# Substitutions in a minibinder against a head-tail adaptor protein

A loop lysine marked one end of the site on the target, a head-tail adaptor protein, and met the binder through a salt bridge, a hydrogen bond and side-chain packing. Beside it, the target's strands presented valine and leucine side chains bordered by polar residues. The binder, 64 residues long, laid two helices across this surface. Every structure was predicted, and every binding outcome was inferred from those predictions without measurement.

Target sequence: MRVLEFSVMGQQIEKRGDFSGLVAGSEQYMTAKFYFDREWAGKVKVAEFRRIDSKIAECFSEKITGNCCIVRTEVLHGKKWYVNVVGLGKDGMKLSTNRVEVKQEE

Starting binder sequence: SNESPEEADERKAPRQHEMFEEFIARVMAQLAAKGNPGPSDEEFDAKISELYEGFLAELREELQ

This is the structural model for those sequences.
């Protein structure tokens, strides 16, 4: 099982490590692992995944536990998909990132 | 059209994204309105998890 890593710093998410050799539809699922800075401490975190194709755009959310969540099968069929993270704080504050693009080969 | 590439992506976003954003907004409004000393980290995570499961049930119903 492949693990895709992301660095999350404030409102910025970016790919971390090796994203080469990804092939659309080749895996049933993958694990996303997130490295959060201190601004995210204490927040409940949810990842939002987006798959875009020519006729249908689909979104799936996954609650992040242990700094990890699954990347579900439906997302992995896309040649391009995006992920962003939303953090919910006890104080009523929300923190959100940009979307980062992950490309896969046919 | 004066739509940016990012705006085009948002226009294509499914109903799921819209419902997700609405869910987030509702939760944050509840938290802001309460303003209490608040729960422990564990209690907070458990509460949000419960609300999130309810949101997932609503989403399934919507998409049938």
């Amino acid at each position: 099982m492949r693990v895709l890593e992301f660095s999350v710093m404030g409102q910025q998410i970016e790919k971390r490590g090796d994203f080469s050799g990804l092939v659309a539809g080749s895996e049933q699922y993958m694990t996303a692992k997130f490295y959060f800075d201190r601004e995210w401490a204490g927040k409940v975190k949810v990842a939002e995944f987006r798959r875009i194709d020519s006729k249908i755009a689909e979104c799936f959310s996954e609650k992040i536990t242990g700094n990890c969540c699954i990347v579900r099968t439906e997302v992995l069929h896309g040649k391009k998909w995006y992920v962003n993270v939303v953090g919910l704080g006890k104080d009523g504050m929300k923190l959100s990132t940009n979307r980062v693009e992950v490309k896969q080969e046919e | 059209s004066n739509e940016s590439p990012e705006e085009a992506d948002e226009r294509k976003a499914p109903r799921q994204h819209e419902m997700f954003e609405e869910f987030i907004a509702r939760v944050m409004a509840q938290l802001a309105a309460k303003g209490n000393p608040g729960p422990s980290d564990e209690e907070f995570d458990a509460k949000i998890s419960e609300l999130y499961e309810g949101f997932l049930a609503e989403l399934r119903e919507e998409l049938q």

On helix 1, binder F20 rested against target V46, E48, S61 and V86, while binder I24 and M28 covered target L88. Helix 2 ran from the loop lysine, target K90, past target V44 to K63 and S61. Each variant was made from the best design so far and compared with it, and all substitutions were in the binder.

## Helix 1 and the connecting loop

The first variant combined Q16Y, P39Q and D45Q. Q16 had lain against target C59 and hydrogen-bonded to its backbone, the P39 backbone had bonded to target K90, and D45 had formed a salt bridge with target K63. The variant ranked far lower and was set aside. It could not be placed reliably on the target. Lost polar contacts may have contributed, but no single substitution could be blamed.

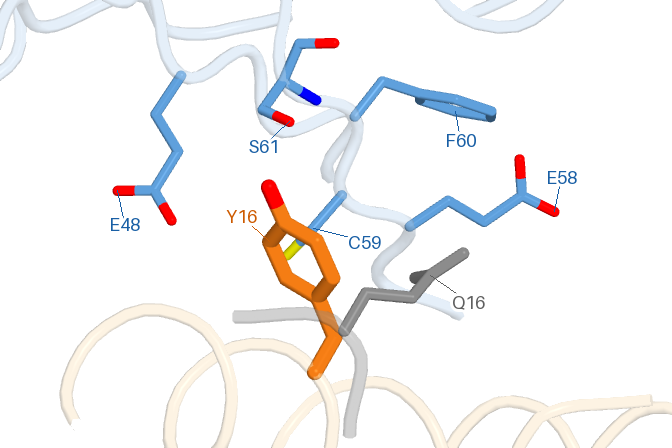
Q16Y near target E48, C59 and S61, with the old side chain in gray, the new one in orange and target residues in blue. Throughout, dashed lines are the polar contacts of just the one model drawn; the text counts only contacts that most of the models share.

S40L changed a loop serine that only grazed target K90. By the model, this variant was far less likely to bind, and it was dropped. Its position was uncertain, and so faint a contact did not explain the loss. A serine just before a helix often caps it with a hydrogen bond, a possible role that leucine could not fill.

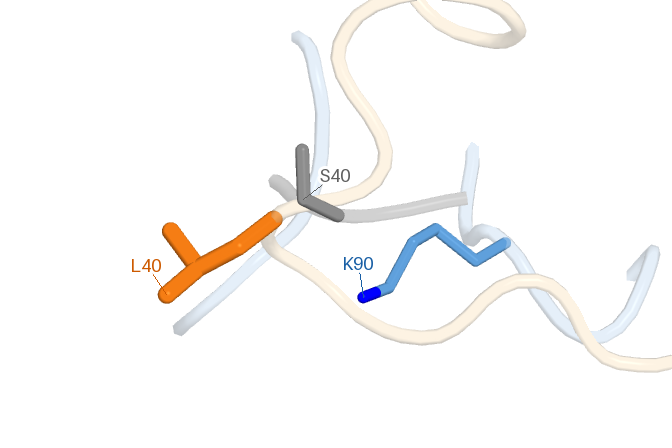
S40L beside target K90, with the variant laid onto the earlier design's pose.

## The hydrophobic patch and the neighboring strand

I48V removed a carbon from a helix 2 residue that lay against target V44. The ranking was about the same, and I48 was retained. Valine still reached target V44, and binder V27 gained contact with target L88, suggesting that the extra carbon was dispensable.

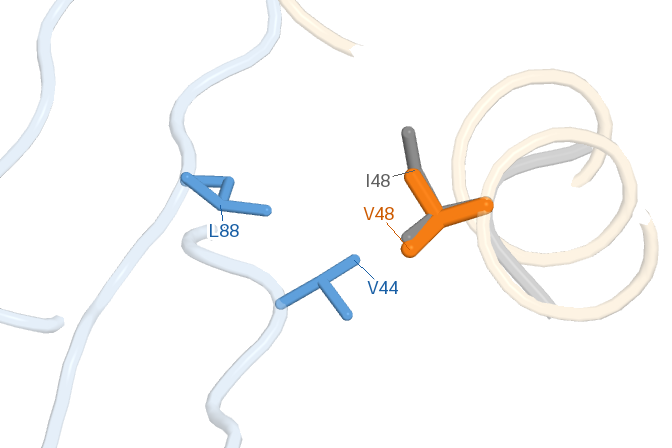
I48V with target V44 and L88.

E6Y, E21Q and L31D were made together on helix 1. E6 had no persistent partner, E21 sat near the like-charged target E48, and L31 brushed target G89 and G92. This combination ranked far lower and was not kept. No dependable arrangement of the complex emerged. Any relief of repulsion at position 21 may have been outweighed by putting a charge in place of L31, although the effects were not separated.

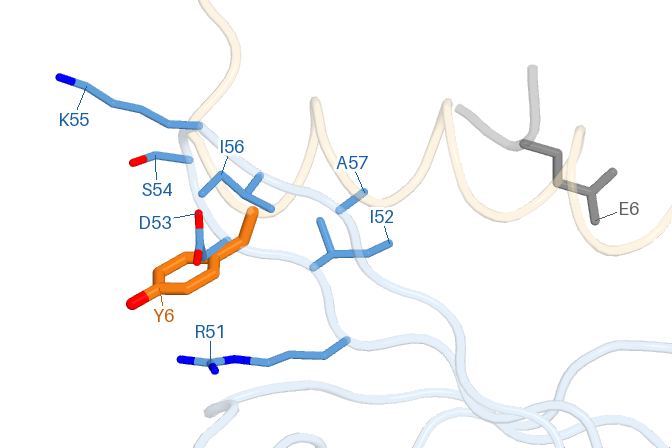
E6Y near target R51 through A57, with the variant laid onto the earlier design's pose.

Q16I replaced only the glutamine that touched and hydrogen-bonded to target C59. Binding became far less likely, by the model, so Q16 stayed. The binder's placement was unresolved. Isoleucine has no side-chain hydrogen-bonding group and branches close to the backbone, which probably made it a poor fit against this strand.

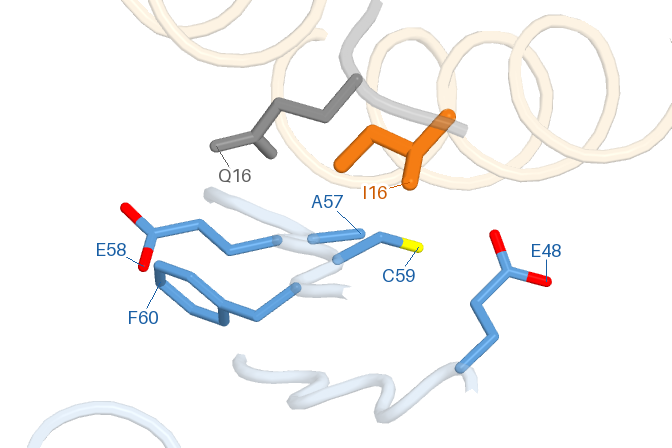
Q16I near target E48, E58 and C59, with the variant laid onto the earlier design's pose.

V27I enlarged a helix 1 residue that had only marginal contact with target L88. The variant ranked lower and was discarded. I27 did settle against target L88, while binder D9 gained contact with target I56 and binder S49 packed against target K63. These added contacts did not account for the decline.

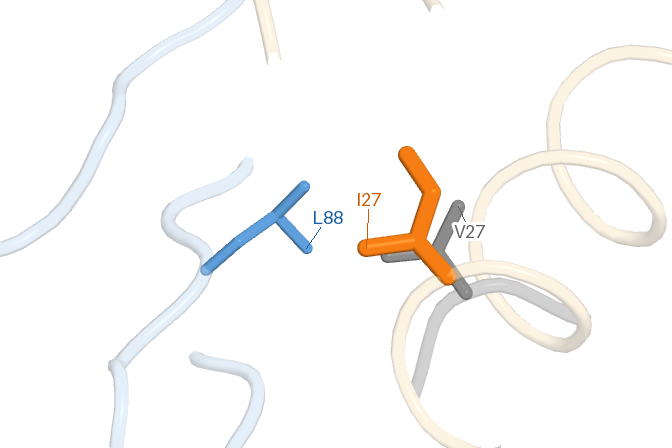
V27I beside target L88.

## Helix 2 at the lysine loop

F44N replaced an aromatic ring nestled among target V44, L88, G89 and K90. It ranked far lower, and F44 was retained. The prediction gave no trustworthy placement. A small polar amide probably could not cover the nonpolar surface formed by the valine, the leucine and the stem of the lysine.

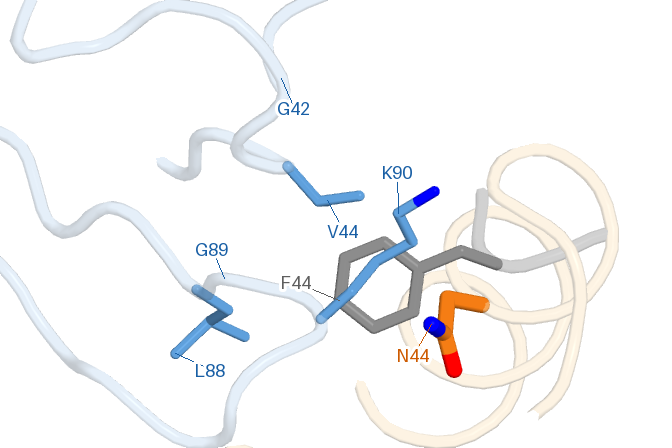
F44N among target V44, L88, G89 and K90, with the variant laid onto the earlier design's pose.

D41E lengthened the acidic side chain that formed a salt bridge with target K90. The model rated this variant less likely to bind, and it was not carried forward. Its orientation on the target was uncertain. Because the charge was conserved, side-chain geometry was the more plausible cause in this background.

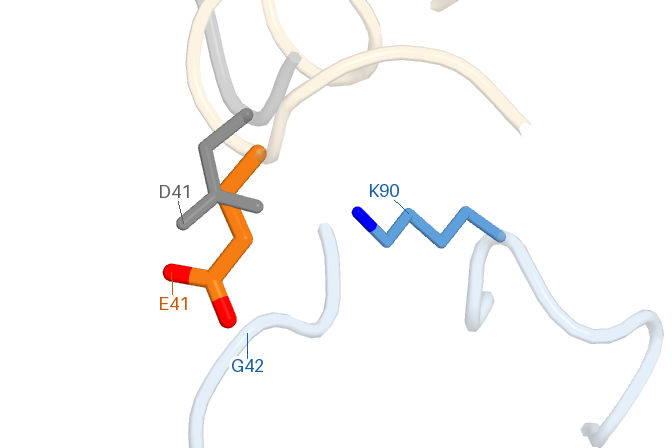
D41E near target G42 and K90.

## The strand around target C59 and S61

Y52F removed the hydroxyl from a helix 2 tyrosine that lay against target S61 and K63 and hydrogen-bonded to the side chain and backbone of S61. The variant ranked higher and became the best design so far. F52 contacted target V46, S61, E62 and K63. Binder S49 also packed against target K63, while binder I24 lost contact with target K94. A fully nonpolar ring may have seated better beside target V46, with no hydroxyl to strip of water.

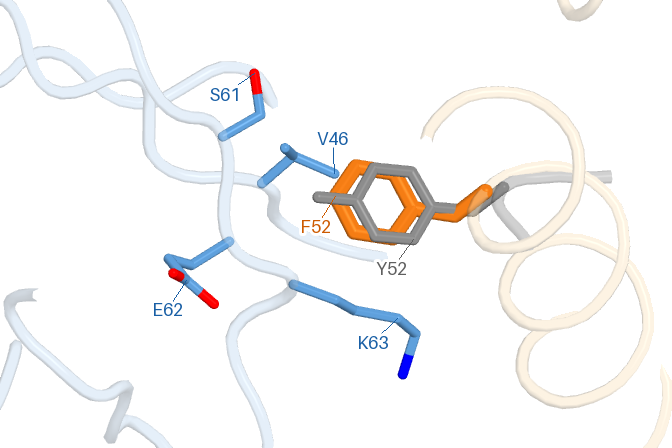
Y52F with target V46, S61, E62 and K63.

Q16R was made in the F52 background, where Q16 rested against target C59. It ranked lower, leaving glutamine in place. Arginine kept the C59 contact and added packing and a salt bridge with target E58, so the contacts alone did not explain the result. An exposed ion pair may have repaid too little of the cost of ordering a long side chain.

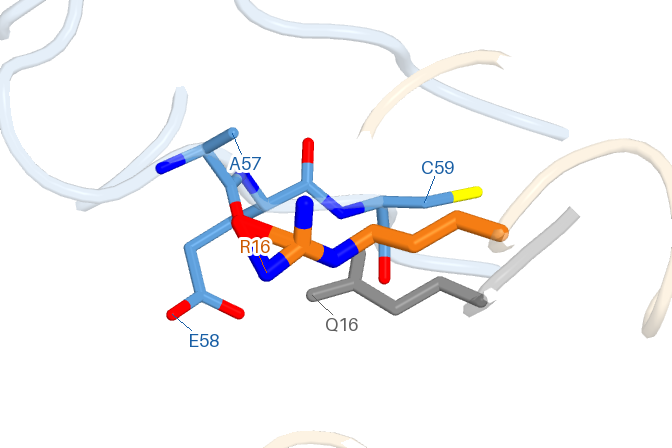
Q16R with target A57, E58 and C59.

F55S replaced a helix 2 phenylalanine that only skimmed target S61. By the model, the variant was far less likely to bind, and it was rejected. No well-defined complex was obtained. With so little target contact, the ring may have mattered mainly for holding the binder's own helices together.

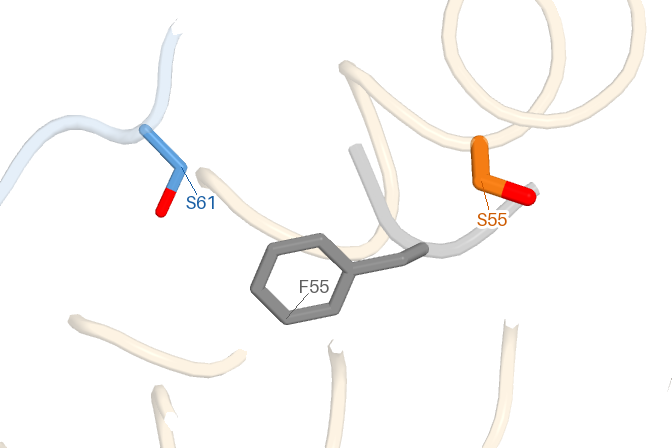
F55S near target S61.

## The start of helix 2

D41E was tried again, now alongside F52, with D41 still paired with target K90. This time the ranking was essentially unchanged, and D41 was kept. E41 made only glancing contact with target G42 and K90, while binder H17 gained contact with target R50. The salt bridge thus appeared dispensable here, and the cost of glutamate seemed to depend on the rest of the interface.

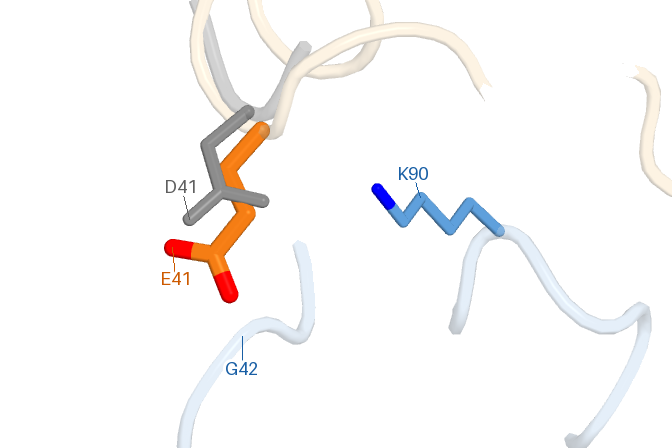
D41E in the F52 background, near target G42 and K90.

F44L put a smaller hydrophobic residue in place of the ring that contacted target V44, L88, G89 and K90. The variant was more likely to bind, by the model, and L44 joined F52 in the best design so far. Leucine kept contact with target V44, G89 and K90, while binder V27 and I48 now met target L88. Taken with F44N, this suggested that the position needed nonpolar bulk but not an aromatic ring.

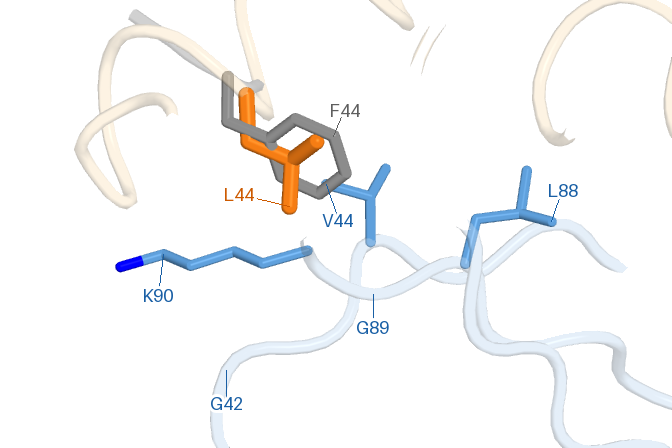
F44L among target V44, L88, G89 and K90.

D41I, L44D and F52D were then combined. D41 had paired with target K90, L44 had touched target V44, G89 and K90, and F52 had covered target V46 and S61 through K63. The variant ranked far lower and was abandoned. The model found no convincing placement. Carboxylates at two hydrophobic contacts were a likely cause, although none of the substitutions was tested alone.

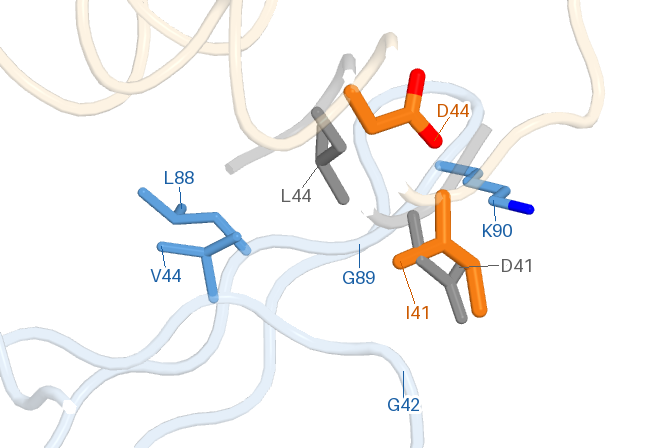
L44D and D41I near target G42, V44, L88 and K90, with the variant laid onto the earlier design's pose.

## Both helices along the polar border

Another variant combined Q16R, I48A and L56Q. Q16 had contacted target C59, I48 had lain against target V44 and L88, and L56 had scarcely reached target S61. It ranked far higher, and all three substitutions entered the best design so far.

The binder shifted on the target. R16 lay against target E48 and C59, despite the nearby positive charge of target R50. A48 still touched target V44, and Q56 hydrogen-bonded to target E62 and the backbone of S61. Binder P5 gained contact with target S54, K55 and I56, whereas binder F20 left target E48 and S61, and binder I24 left target V86. Since Q16R alone had ranked lower in an earlier background, the gain may have depended on the smaller residue at 48, the new hydrogen bonds at 56 or the shift as a whole. No substitution could be credited individually.

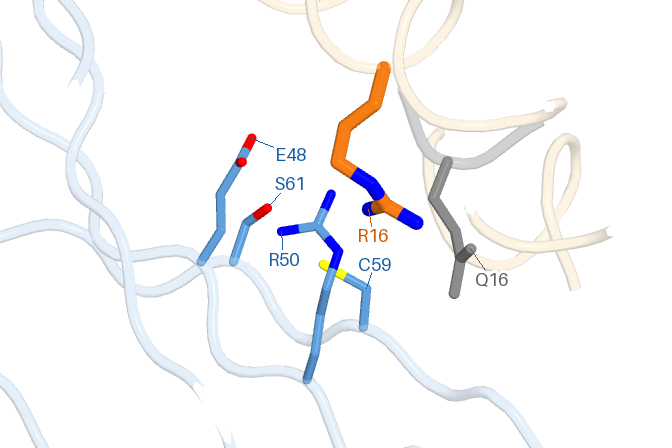
Q16R near target E48, R50, C59 and S61, with the old binder laid onto the new pose.

D45S removed the charge from the aspartate that formed a salt bridge with target K63. The model judged binding about as likely as before, and D45 remained. Serine hydrogen-bonded to the same lysine, which may have been an adequate replacement. Binder H17 also gained packing and a hydrogen bond with target K94, while binder A48 lost contact with target V44.

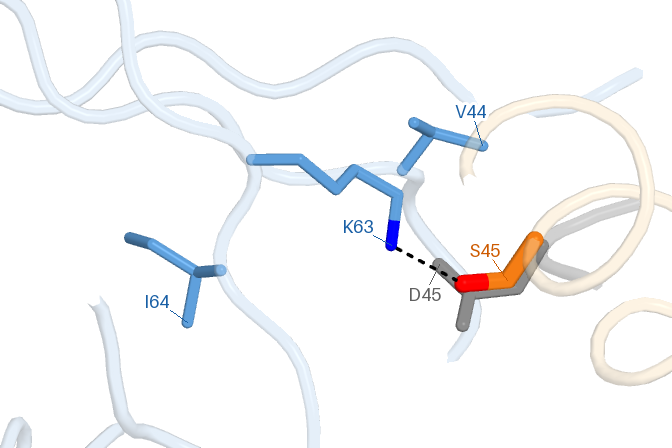
D45S with target V44, K63 and I64.

R16V shortened the side chain that lay along target E48 and C59. The variant ranked far lower, so R16 was retained. Valine hardly reached target E48. Binder F20 gained contact with target E48 but lost V44 and G87, binder H17 lost target V86, and binder R60 approached the like-charged target R72. As with Q16I, a short, β-branched, nonpolar residue appeared unable to support this part of the interface.

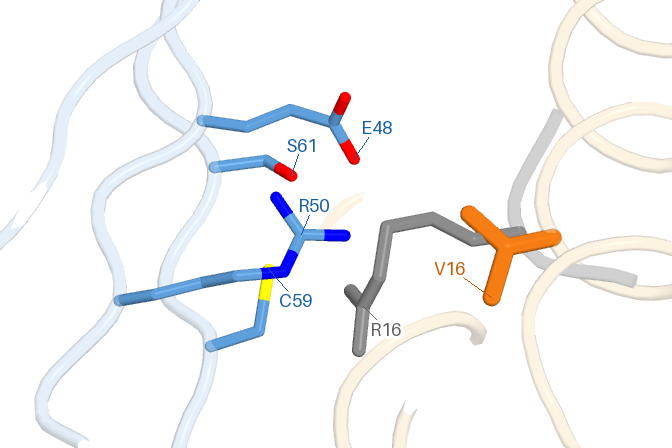
R16V near target E48, R50, C59 and S61.

## The interface as a whole

The best design overall carried Q16R, F44L, I48A, Y52F and L56Q. It ranked far higher than the starting design, and its interface was predicted with confidence.

Final binder sequence: SNESPEEADERKAPRRHEMFEEFIARVMAQLAAKGNPGPSDEELDAKASELFEGFQAELREELQ

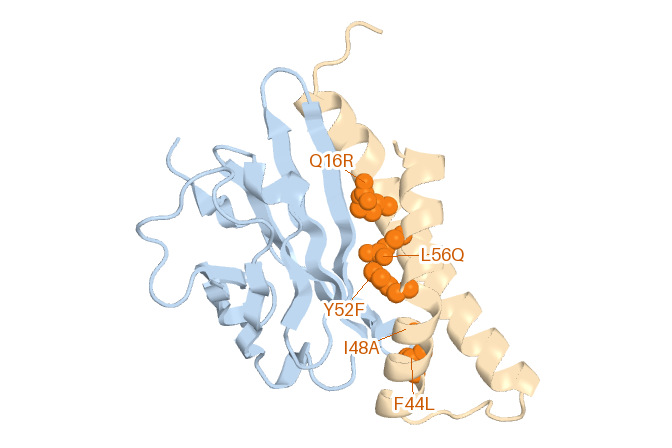
The whole final complex, with the target in pale blue, the binder in pale orange and the side chains that differ from the start as orange spheres.

The predictions favored a hydrophobic center, with binder F20, I24, L44 and F52 covering target V44, V46, V86 and L88. Leucine was preferred to phenylalanine at 44, and phenylalanine to tyrosine at 52, while position 48 accepted smaller nonpolar residues. F20 and I24 were never varied, so their roles were inferred from contacts alone.

Around that center, the predictions favored a long polar side chain at binder position 16: glutamine in the original pose, or arginine together with A48 and with Q56 bonded to target S61 and E62. Binder D9, E21, D41 and D45 paired with target R50 and R99, K94, K90 and K63, respectively, although the bridges at 41 and 45 could each be lost with little change in at least one background.

The model disfavored β-branched residues at binder position 16, isoleucine at 27, asparagine at 44 and a combination that put charges at 44 and 52. It also strongly preferred S40 to leucine and F55 to serine, suggesting that residues with little target contact can still be needed to hold the binder in shape.